The target was the SKP1 component POZ domain-containing protein of Blastocystis hominis.

Target sequence: MQPQEGVETIKIISSDNKEFVVEKKIAFMSELIKHLYDVSPETSREIVVPDVSGDILGRVILFCSHHCDNPMPEIEKPLKSNKMEENVDKWDADFIDLEDSVLYQIVTASNYLMIQSLLDLAYP

Starting minibinder sequence: SDPDRASYLASMVQLFALVIVARVLKRGSNDVEELERYLRRVFGENSNDPELFEYIVETAIEYFLSLQ

Computed backbone of the complex, before any changes:
């Protein structure tokens, strides 16, 4: 059995025309992407995501793909130290080792894409 | 909505807040007001989502105070 065959994918296009072929299961973690797919013409499987650059979109997809079947553990309190590698797994520490403004763009893009909305956590 | 599952947005906010606190503390700052000023300087002026920004700030302050 070919592990890549039968996996349904969609093409997601960033605001600066970078293309990402993403498994539907991962892409649909974004309620925005699912909505855009549902309203798109049947003749097009290309979903354009406005206002998110390819660099940021790719990083968001990477985080979702990595954690899709292995959610990030909640960060324990009190913190173990002021060092990232002592509080989170190496993969997560490496993922977030970016300039402050890039990090903010990733978080705001995740919110814009409605990836497991804060609404599910903020209000019972 | 599933309360037993971690939100990926919440995870990203936690990572972001933690890395910012770590960077501020590494610079020798021990003042929560300086942490808040840093966050506001970098992100508050450009916030199109004030609830997300407030969540980031609150999370960062919580982490900062946990190390005191």

All structures and all effects of sequence changes were computed, not measured.

The first variant combined p.Ser11Ala, p.Tyr63Phe and p.Ser66Glu. Binder Ser11 lay against target Phe63 and Met72. In the binder's third helix, Tyr63 covered target Ile75, Lys77 and Leu79, while Ser66 met Pro78 and hydrogen-bonded to the Leu79 backbone. With these swaps, predicted binding held steady, and the starting design remained the parent sequence. Ala11 kept both partners and the new phenylalanine kept Lys77 and Leu79, suggesting that neither hydroxyl was essential. Glu66 gave up the hydrogen bond but rested on Lys77 and Leu79.

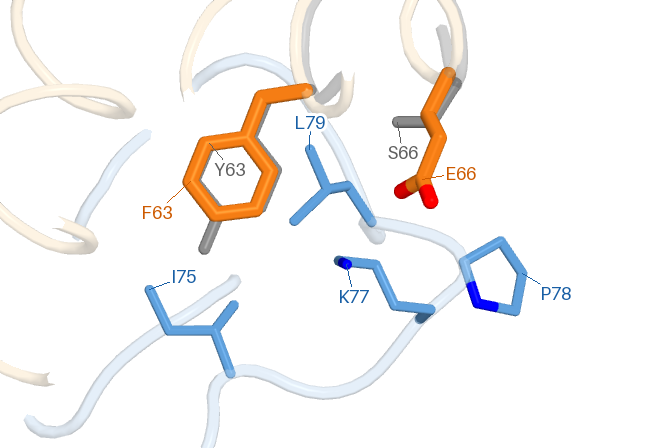
The swaps p.Tyr63Phe and p.Ser66Glu beside target Ile75, Lys77, Pro78 and Leu79, with old side chains gray, new ones orange and target residues blue. The close-ups each come from a single predicted structure, whose polar contacts are dashed; the discussion ignores those that don't recur across predictions.

Next came p.Phe43Ala and p.Ser47Gly. Phe43, in the binder's second helix, leaned on target Tyr104, which Ser47 brushed from the following loop. Following these swaps, the modelled complex showed improved binding, and the variant became the parent sequence. Ala43 still reached Tyr104, Gly47 had no stable partner, and binder Ala6 gained a backbone hydrogen bond to target Gln116. Less bulk beside Tyr104 or a more pliable loop may have helped.

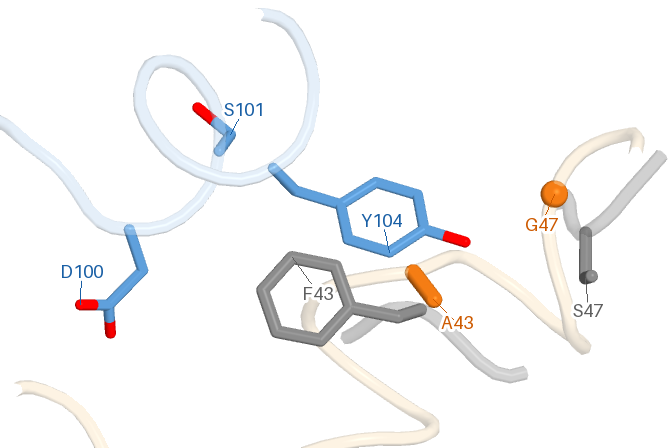
The swaps p.Phe43Ala and p.Ser47Gly near target Asp100, Ser101 and Tyr104.

The swaps p.Ala6Gly, p.Leu9Val, p.Ala22Pro and p.Glu62Met were made together. Ala6 bonded to target Gln116, Leu9 fitted against Ser110, Asn111, Gln116 and Leu121, Ala22 grazed Asn82, and Glu62 formed a salt bridge with Lys77. The variant's predicted grip was looser than before. Gly6 lost its bond, the shorter Val9 met only target Asn111 and Met114, and Met62 could not pair with a charge. Pro22 may also have strained the first helix.

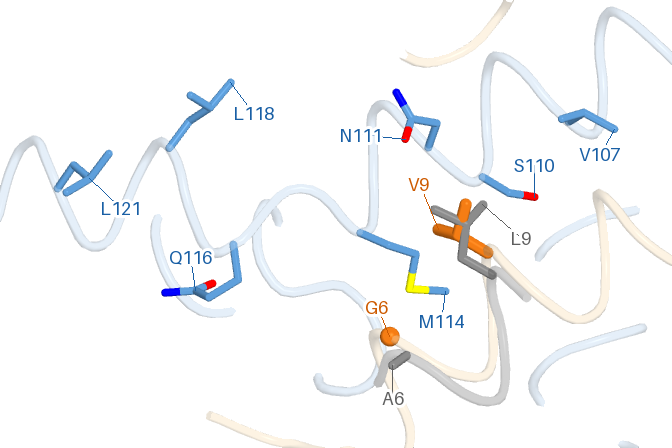
The swaps p.Leu9Val and p.Ala6Gly near target Ser110, Asn111, Met114 and Gln116.

A further variant paired p.Ala6Ser with p.Glu51Arg, changing the residue bonded to target Gln116 and one that skimmed Leu118. Under this variant, the computed interaction was essentially unaffected, and the parent sequence stood. Ser6 preserved the backbone bond, which needs no particular side chain, and Arg51 settled on target Leu119 without evident benefit.

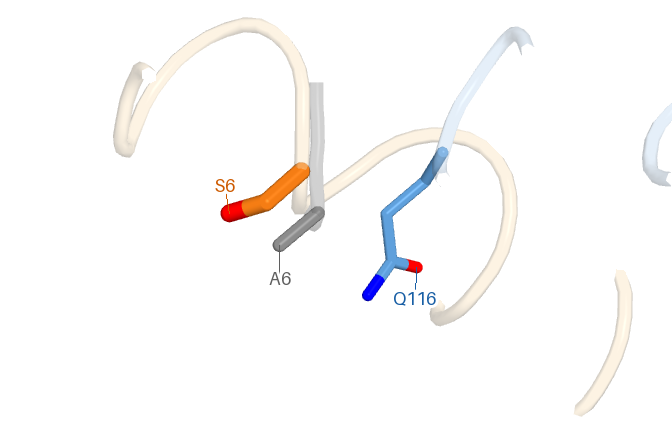
The swap p.Ala6Ser beside target Gln116.

The swaps p.Met12His, p.Leu18Arg and p.Val19Ala all fell in the first helix. Met12 touched target Phe63, Phe95 and Ile106; Leu18 touched Leu79, Met84 and Asn87; and Val19 touched Met84, Ile96 and Leu103. With all three present, the binder's predicted hold loosened greatly. His12 hydrogen-bonded to target Ser110 but left Phe95 and Ile106, Arg18 turned to the Ile75 backbone, and Ala19 scarcely reached the valine's partners. The new polar bonds apparently could not repay the lost hydrophobic packing.

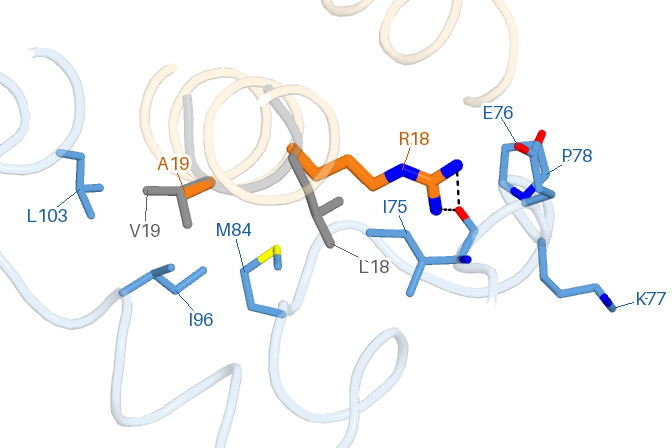
The swaps p.Leu18Arg and p.Val19Ala near target Ile75, Met84, Ile96 and Leu103.

Another variant carried p.Arg5Ser, p.Ala6Tyr, p.Leu9His and p.Leu67Tyr. Arg5 formed salt bridges with target Glu31 and Asp120, Ala6 and Leu9 adjoined Gln116, and Leu67 lay on Leu79, Ser81 and Asn82. With these swaps, predicted binding weakened. Ser5 lost the salt bridges, Tyr6 moved to target Pro71 and Met72, His9 hydrogen-bonded to Ser110 and Asn111, and Tyr67 left Asn82. The lost charge pairs and leucine packing plausibly outweighed the gains.

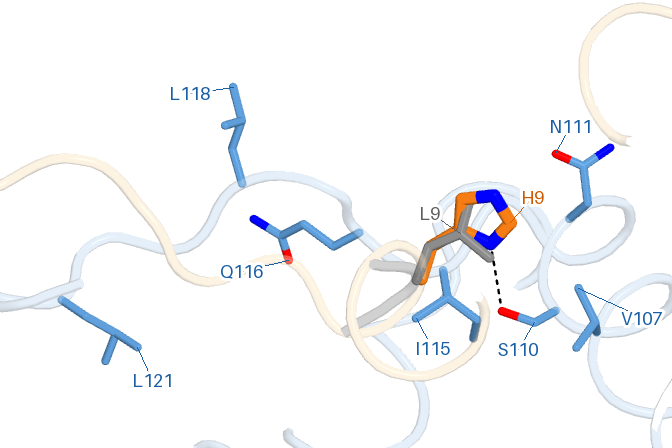
The swap p.Leu9His near target Ser110, Asn111, Gln116 and Leu121.

Then came p.Ala6Val, p.Leu15Asn, p.Phe16Tyr and p.Leu18Phe. Ala6 bonded to target Gln116, and Leu15 nestled among Phe63, Met72, Val88, Asp92 and Ile96. Phe16 covered target Leu103, Tyr104 and Val107, and Leu18 met Leu79, Met84 and Asn87. Following these swaps, the modelled complex showed severely impaired binding. Val6 lost the bond, whereas both aromatic replacements kept their predecessors' partners. Asn15 retained only target Met72 and Ile96, making a polar amide in this largely oily pocket the likeliest cause.

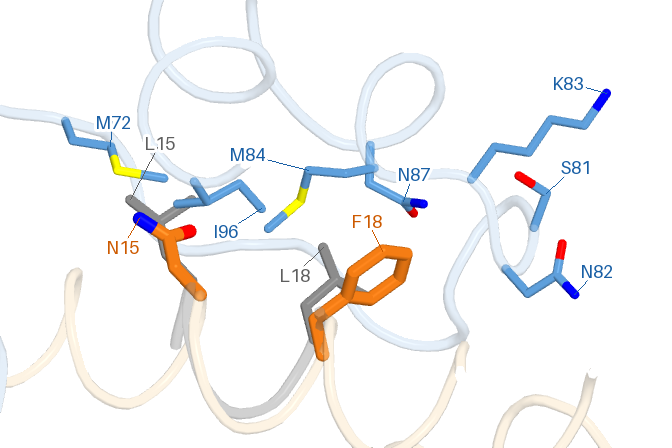
The swaps p.Leu15Asn and p.Leu18Phe near target Met72, Met84, Asn87 and Ile96.

The swaps p.Tyr38Leu, p.Ile56Asn and p.Ser66Tyr replaced a hydrogen-bond donor to target Asp100, a packing partner of Tyr104 and the serine bonded to Leu79. The variant's predicted grip was far looser than before. No reliable bound arrangement emerged, so contacts could not explain the result. Leucine cannot supply the tyrosine's hydrogen bond, and asparagine may have unsettled the binder's own helical packing.

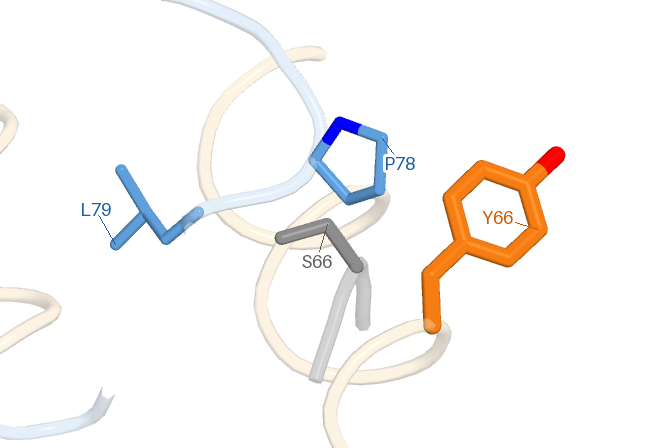
The swap p.Ser66Tyr beside target Pro78 and Leu79.

Next were p.Arg5Ser, p.Phe16Met, p.Leu25Phe and p.Leu52Thr. Arg5 paired with target Glu31 and Asp120, Phe16 covered Leu103, Tyr104 and Val107, Leu25 grazed Asn82, and Leu52 spanned Val107, Thr108, Asn111 and Leu118. Under this variant, the computed interaction was disfavoured. Met16 kept the same partners and Phe25 rested on target Asn82. Ser5, however, traded its salt bridges for a bond to the target's Met29 backbone, and Thr52 only skimmed Val107 and Asn111. Either loss could have been responsible.

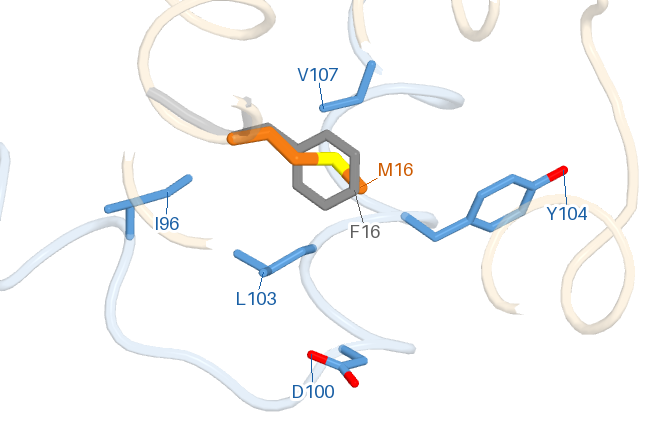
The swap p.Phe16Met against target Leu103, Tyr104 and Val107.

The pair p.Tyr38Glu and p.Ser66Met altered the residues hydrogen-bonded to target Asp100 and Leu79. With both present, the binder's predicted hold loosened. Glu38 put a negative charge close to Asp100, and repulsion probably outweighed a new salt bridge from binder Arg41 to that aspartate. Met66 lost the backbone bond, but so had Glu66 earlier, without apparent cost.

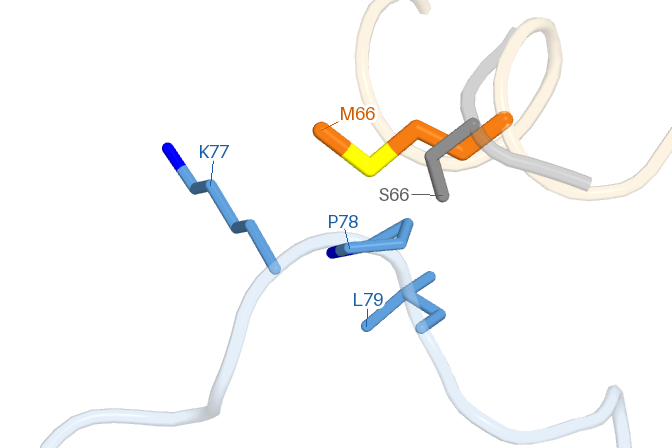
The swap p.Ser66Met beside target Lys77, Pro78 and Leu79.

Three leucines changed in p.Leu9Glu, p.Leu25Met and p.Leu52Trp. Leu9 and Leu52 both bore on target Asn111 and its neighbours, while Leu25 brushed Asn82. With these swaps, predicted binding weakened. Met25 rested on target Asn82 and Trp52 kept most of its partners, but Glu9 made only glancing contacts, and binder Asp49 lost its hydrogen bond to Asn111. A carboxylate probably suited the Leu9 site poorly, though the bulky tryptophan may have contributed.

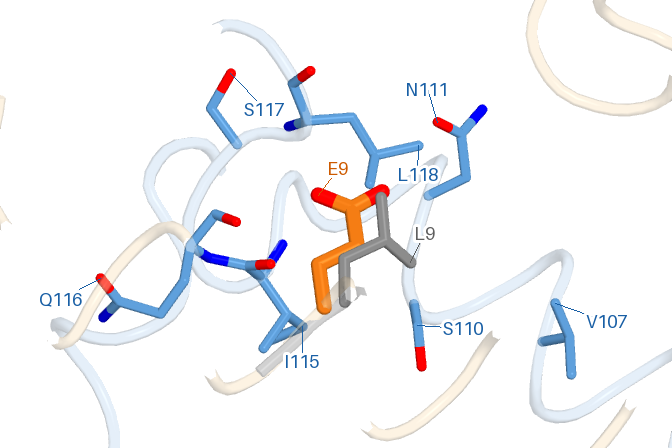
The swap p.Leu9Glu near target Ser110, Asn111, Ile115 and Gln116.

One variant joined p.Arg5His, p.Gln14Ser, p.Arg23Glu and p.Glu62Leu. Arg5 paired with target Glu31 and Asp120, Gln14 bonded to the Ile75 backbone, Arg23 engaged Asp100 and the Leu98 backbone, and Glu62 paired with Lys77. Following these swaps, the modelled complex showed drastically impaired binding. Its geometry was too uncertain to read, but the removal of complementary charges, including a reversal beside target Asp100, offered a likely reason.

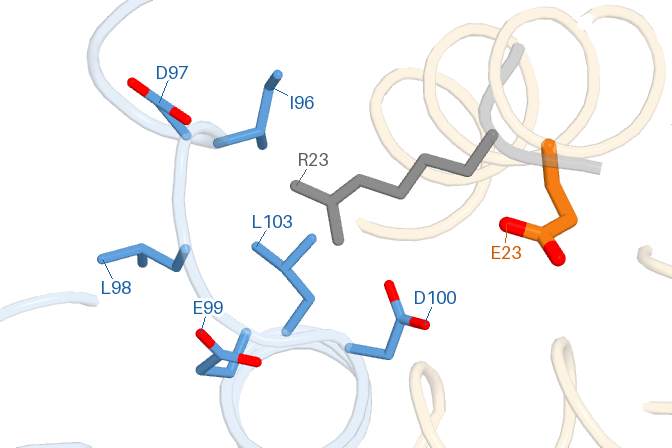
The swap p.Arg23Glu near target Leu98, Glu99 and Asp100, with the variant laid onto the parent's pose.

The swaps p.Leu18Tyr, p.Arg23Met and p.Ile56Tyr followed. Leu18 sat against target Leu79, Met84 and Asn87, Arg23 paired with Asp100, and Ile56 met Tyr104. The variant's predicted grip was much looser than before, again without a trustworthy placement. Methionine could not form the salt bridge, and the tyrosines may have crowded sites shaped for smaller residues.

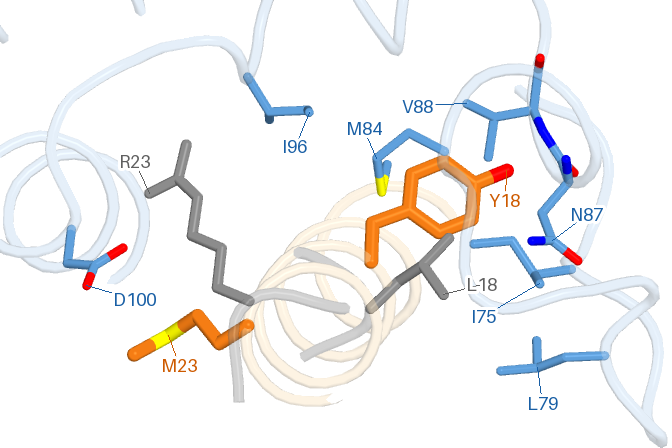
The swaps p.Leu18Tyr and p.Arg23Met near target Leu79, Met84, Asn87 and Asp100, with the variant laid onto the parent's pose.

Next came p.Tyr8Pro, p.Met12Leu and p.Tyr63Phe. Tyr8 touched target Met29, His67 and Pro71 and hydrogen-bonded to the backbones of His67 and Cys68. Met12 met target Phe63, Phe95 and Ile106, and Tyr63 covered Ile75, Lys77 and Leu79. Under this variant, the computed interaction was favoured, and it became the parent sequence. Pro8 tucked against target Met29, Phe63, Cys64 and Ile115, while the other replacements kept their partners. Proline is well tolerated at the start of a helix, and its compact nonpolar ring may have been worth more than the lost hydrogen bonds, although no variant isolated it.

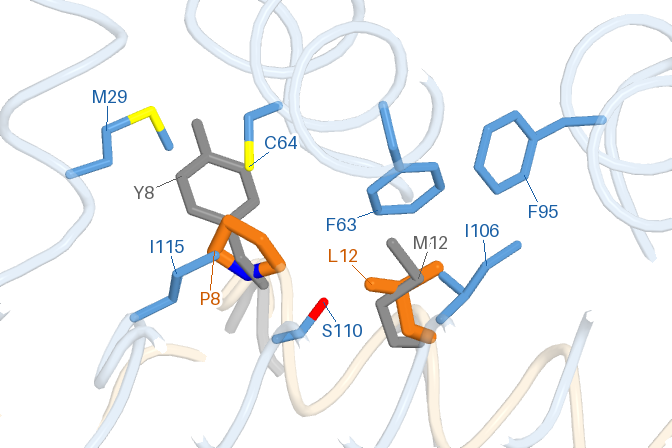
The swaps p.Tyr8Pro and p.Met12Leu among target Met29, Phe63, Cys64, Phe95, Ile106 and Ile115.

On this background came p.Ala6Lys, p.Phe16Tyr and p.Phe63Met. Ala6 now grazed target Pro71 and Met72, Phe16 covered Leu103, Tyr104 and Val107, and binder Phe63 lay on target Ile75, Lys77 and Leu79. With these swaps present, the binder's predicted hold loosened. Lys6 found no stable partner, Met63 left target Lys77, and binder Gln14 lost its bond to Ile75. Tyr16 kept its contacts, though its hydroxyl may have been unwelcome on this hydrophobic surface.

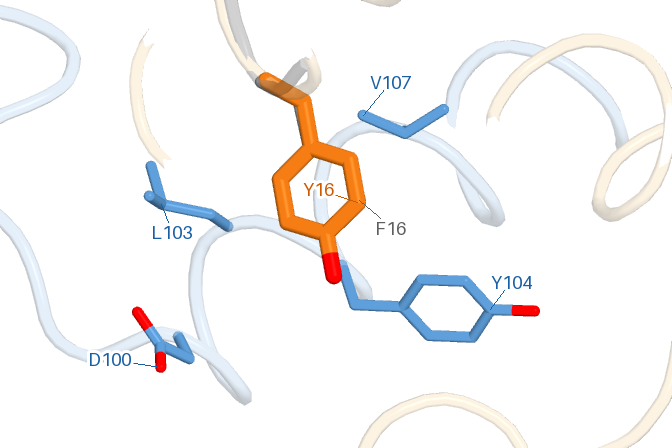
The swap p.Phe16Tyr near target Asp100, Leu103, Tyr104 and Val107.

Another variant combined p.Ala6Ser, p.Val19Lys, p.Val42Ile and p.Tyr55Trp. Ala6 skimmed target Pro71 and Met72, Val19 met Met84, Ile96 and Leu103, Val42 touched Asp100 and Tyr104, and Tyr55 had no lasting contact. With these swaps, predicted binding improved, giving a new parent sequence. Lys19 still lay along target Met84 and Ile96, while its amino group bonded to the Ile96 and Leu98 backbones and paired with Asp100. Ile42 kept target Tyr104, binder Asn46 gained a hydrogen bond to Gln105, and Ser6 and Trp55 made little or no contact. Lysine's hydrocarbon stem and charged tip offered the most plausible, though unisolated, explanation.

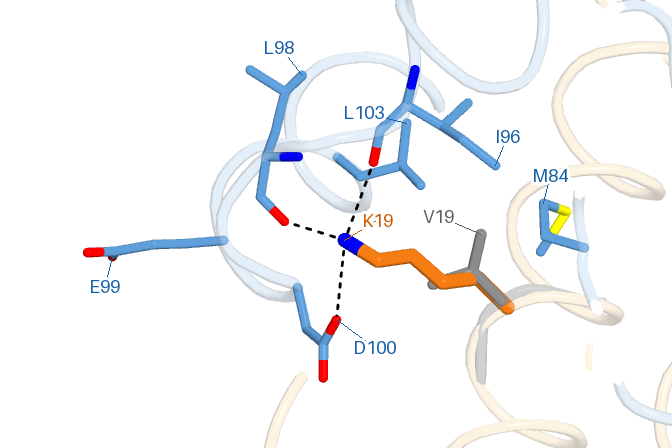
The swap p.Val19Lys near target Met84, Ile96, Leu98 and Asp100.

The swaps p.Leu12His, p.Lys19Ala, p.Leu65Arg and p.Ser66Glu came next. Leu12 met target Phe63 and Ile106, Lys19 engaged Asp100 and its surroundings, Leu65 had no steady partner, and Ser66 bonded to Leu79. Following these swaps, the modelled complex showed greatly impaired binding. Arg65 stayed clear of the target and Glu66 kept the bond. His12 retained its neighbours and again bonded to target Ser110, while Ala19 lost the lysine's polar bonds and most of its packing. His12 and Ala19 had also coincided in an earlier steep decline, so one or both were probably responsible.

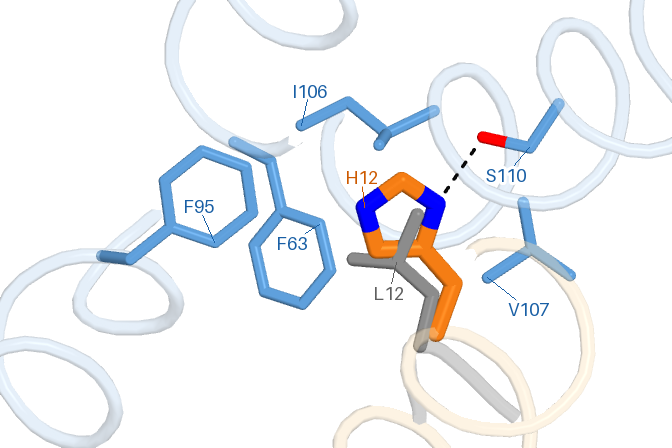
The swap p.Leu12His among target Phe63, Ile106, Val107 and Ser110.

A variant with p.Ser11Ala, p.Lys26Glu and p.Ser66Glu changed the serine against target Phe63 and Met72, a lysine without stable contacts, and the serine beside Pro78 and Leu79. Its predicted grip was no tighter or looser than before, and the parent sequence stood. Ala11 and Glu66 preserved those contacts, Glu66 added target Lys77, and Glu26 remained unengaged, which probably explained the tolerance.

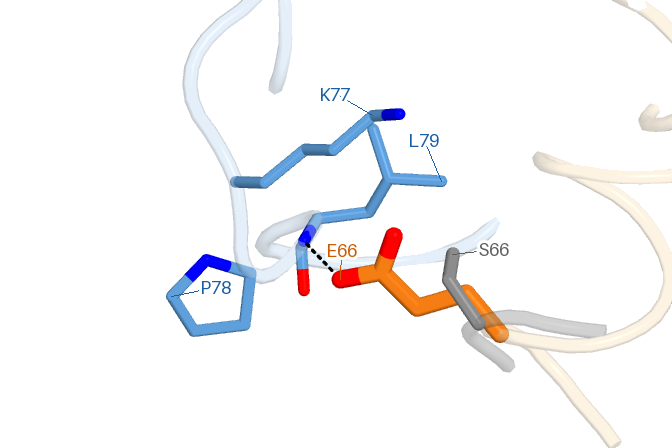
The swap p.Ser66Glu beside target Lys77, Pro78 and Leu79.

The pair p.Ala22Ser and p.Ser66Glu altered a residue brushing target Asn82 and the serine bonded to Leu79. Under this variant, the computed interaction was essentially unaffected, and the swaps were not kept. Ser22 gained a hydrogen bond to the Asn82 backbone, while Glu66 and binder Gln14 lost theirs to Leu79 and Ile75. These changes may have offset one another.

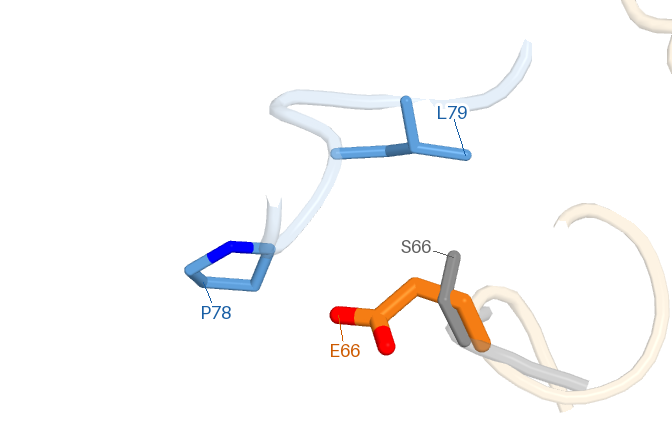
The swap p.Ser66Glu beside target Pro78 and Leu79.

The best design carried p.Ala6Ser, p.Tyr8Pro, p.Met12Leu, p.Val19Lys, p.Val42Ile, p.Phe43Ala, p.Ser47Gly, p.Tyr55Trp and p.Tyr63Phe. It was predicted to bind far better than the starting design, with a confidently modelled interface.

Final sequence: SDPDRSSPLASLVQLFALKIVARVLKRGSNDVEELERYLRRIAGENGNDPELFEWIVETAIEFFLSLQ

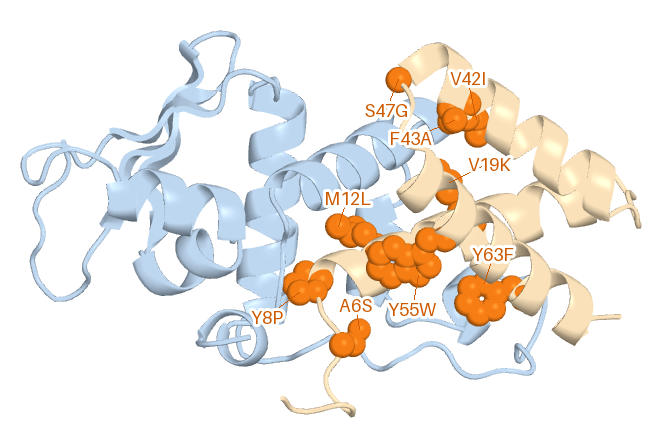
The whole final complex, with the target pale blue, the binder pale orange and side chains that differ from the start as orange spheres.

Overall, the predictions favoured a binder whose first helix presented a nonpolar face. Binder Pro8 and Leu12 flanked target Phe63, Leu9 reached Ser110 and Ile115, Leu15 met Met72, Val88 and Ile96, Phe16 covered Leu103 to Val107, and Leu18 lay on Leu79 and Met84. Around target Asp100, they favoured positive charges and hydrogen-bond donors, supplied by binder Lys19, Arg23 and Tyr38. A small residue at binder position 43 suited target Tyr104, with Ile56 alongside and Leu52 on Val107. The target's Ile75 to Leu79 loop suited an aromatic ring at binder position 63 and an acid at 62 facing Lys77.

Binder positions 11, 26 and 66 accepted some change. Although the swaps were always tested in groups, the predictions argued against polar residues at 9, 12, 15 and 56, alanine at 19, larger residues at 18, loss of Arg5 or Arg23, and negative charge near target Asp100.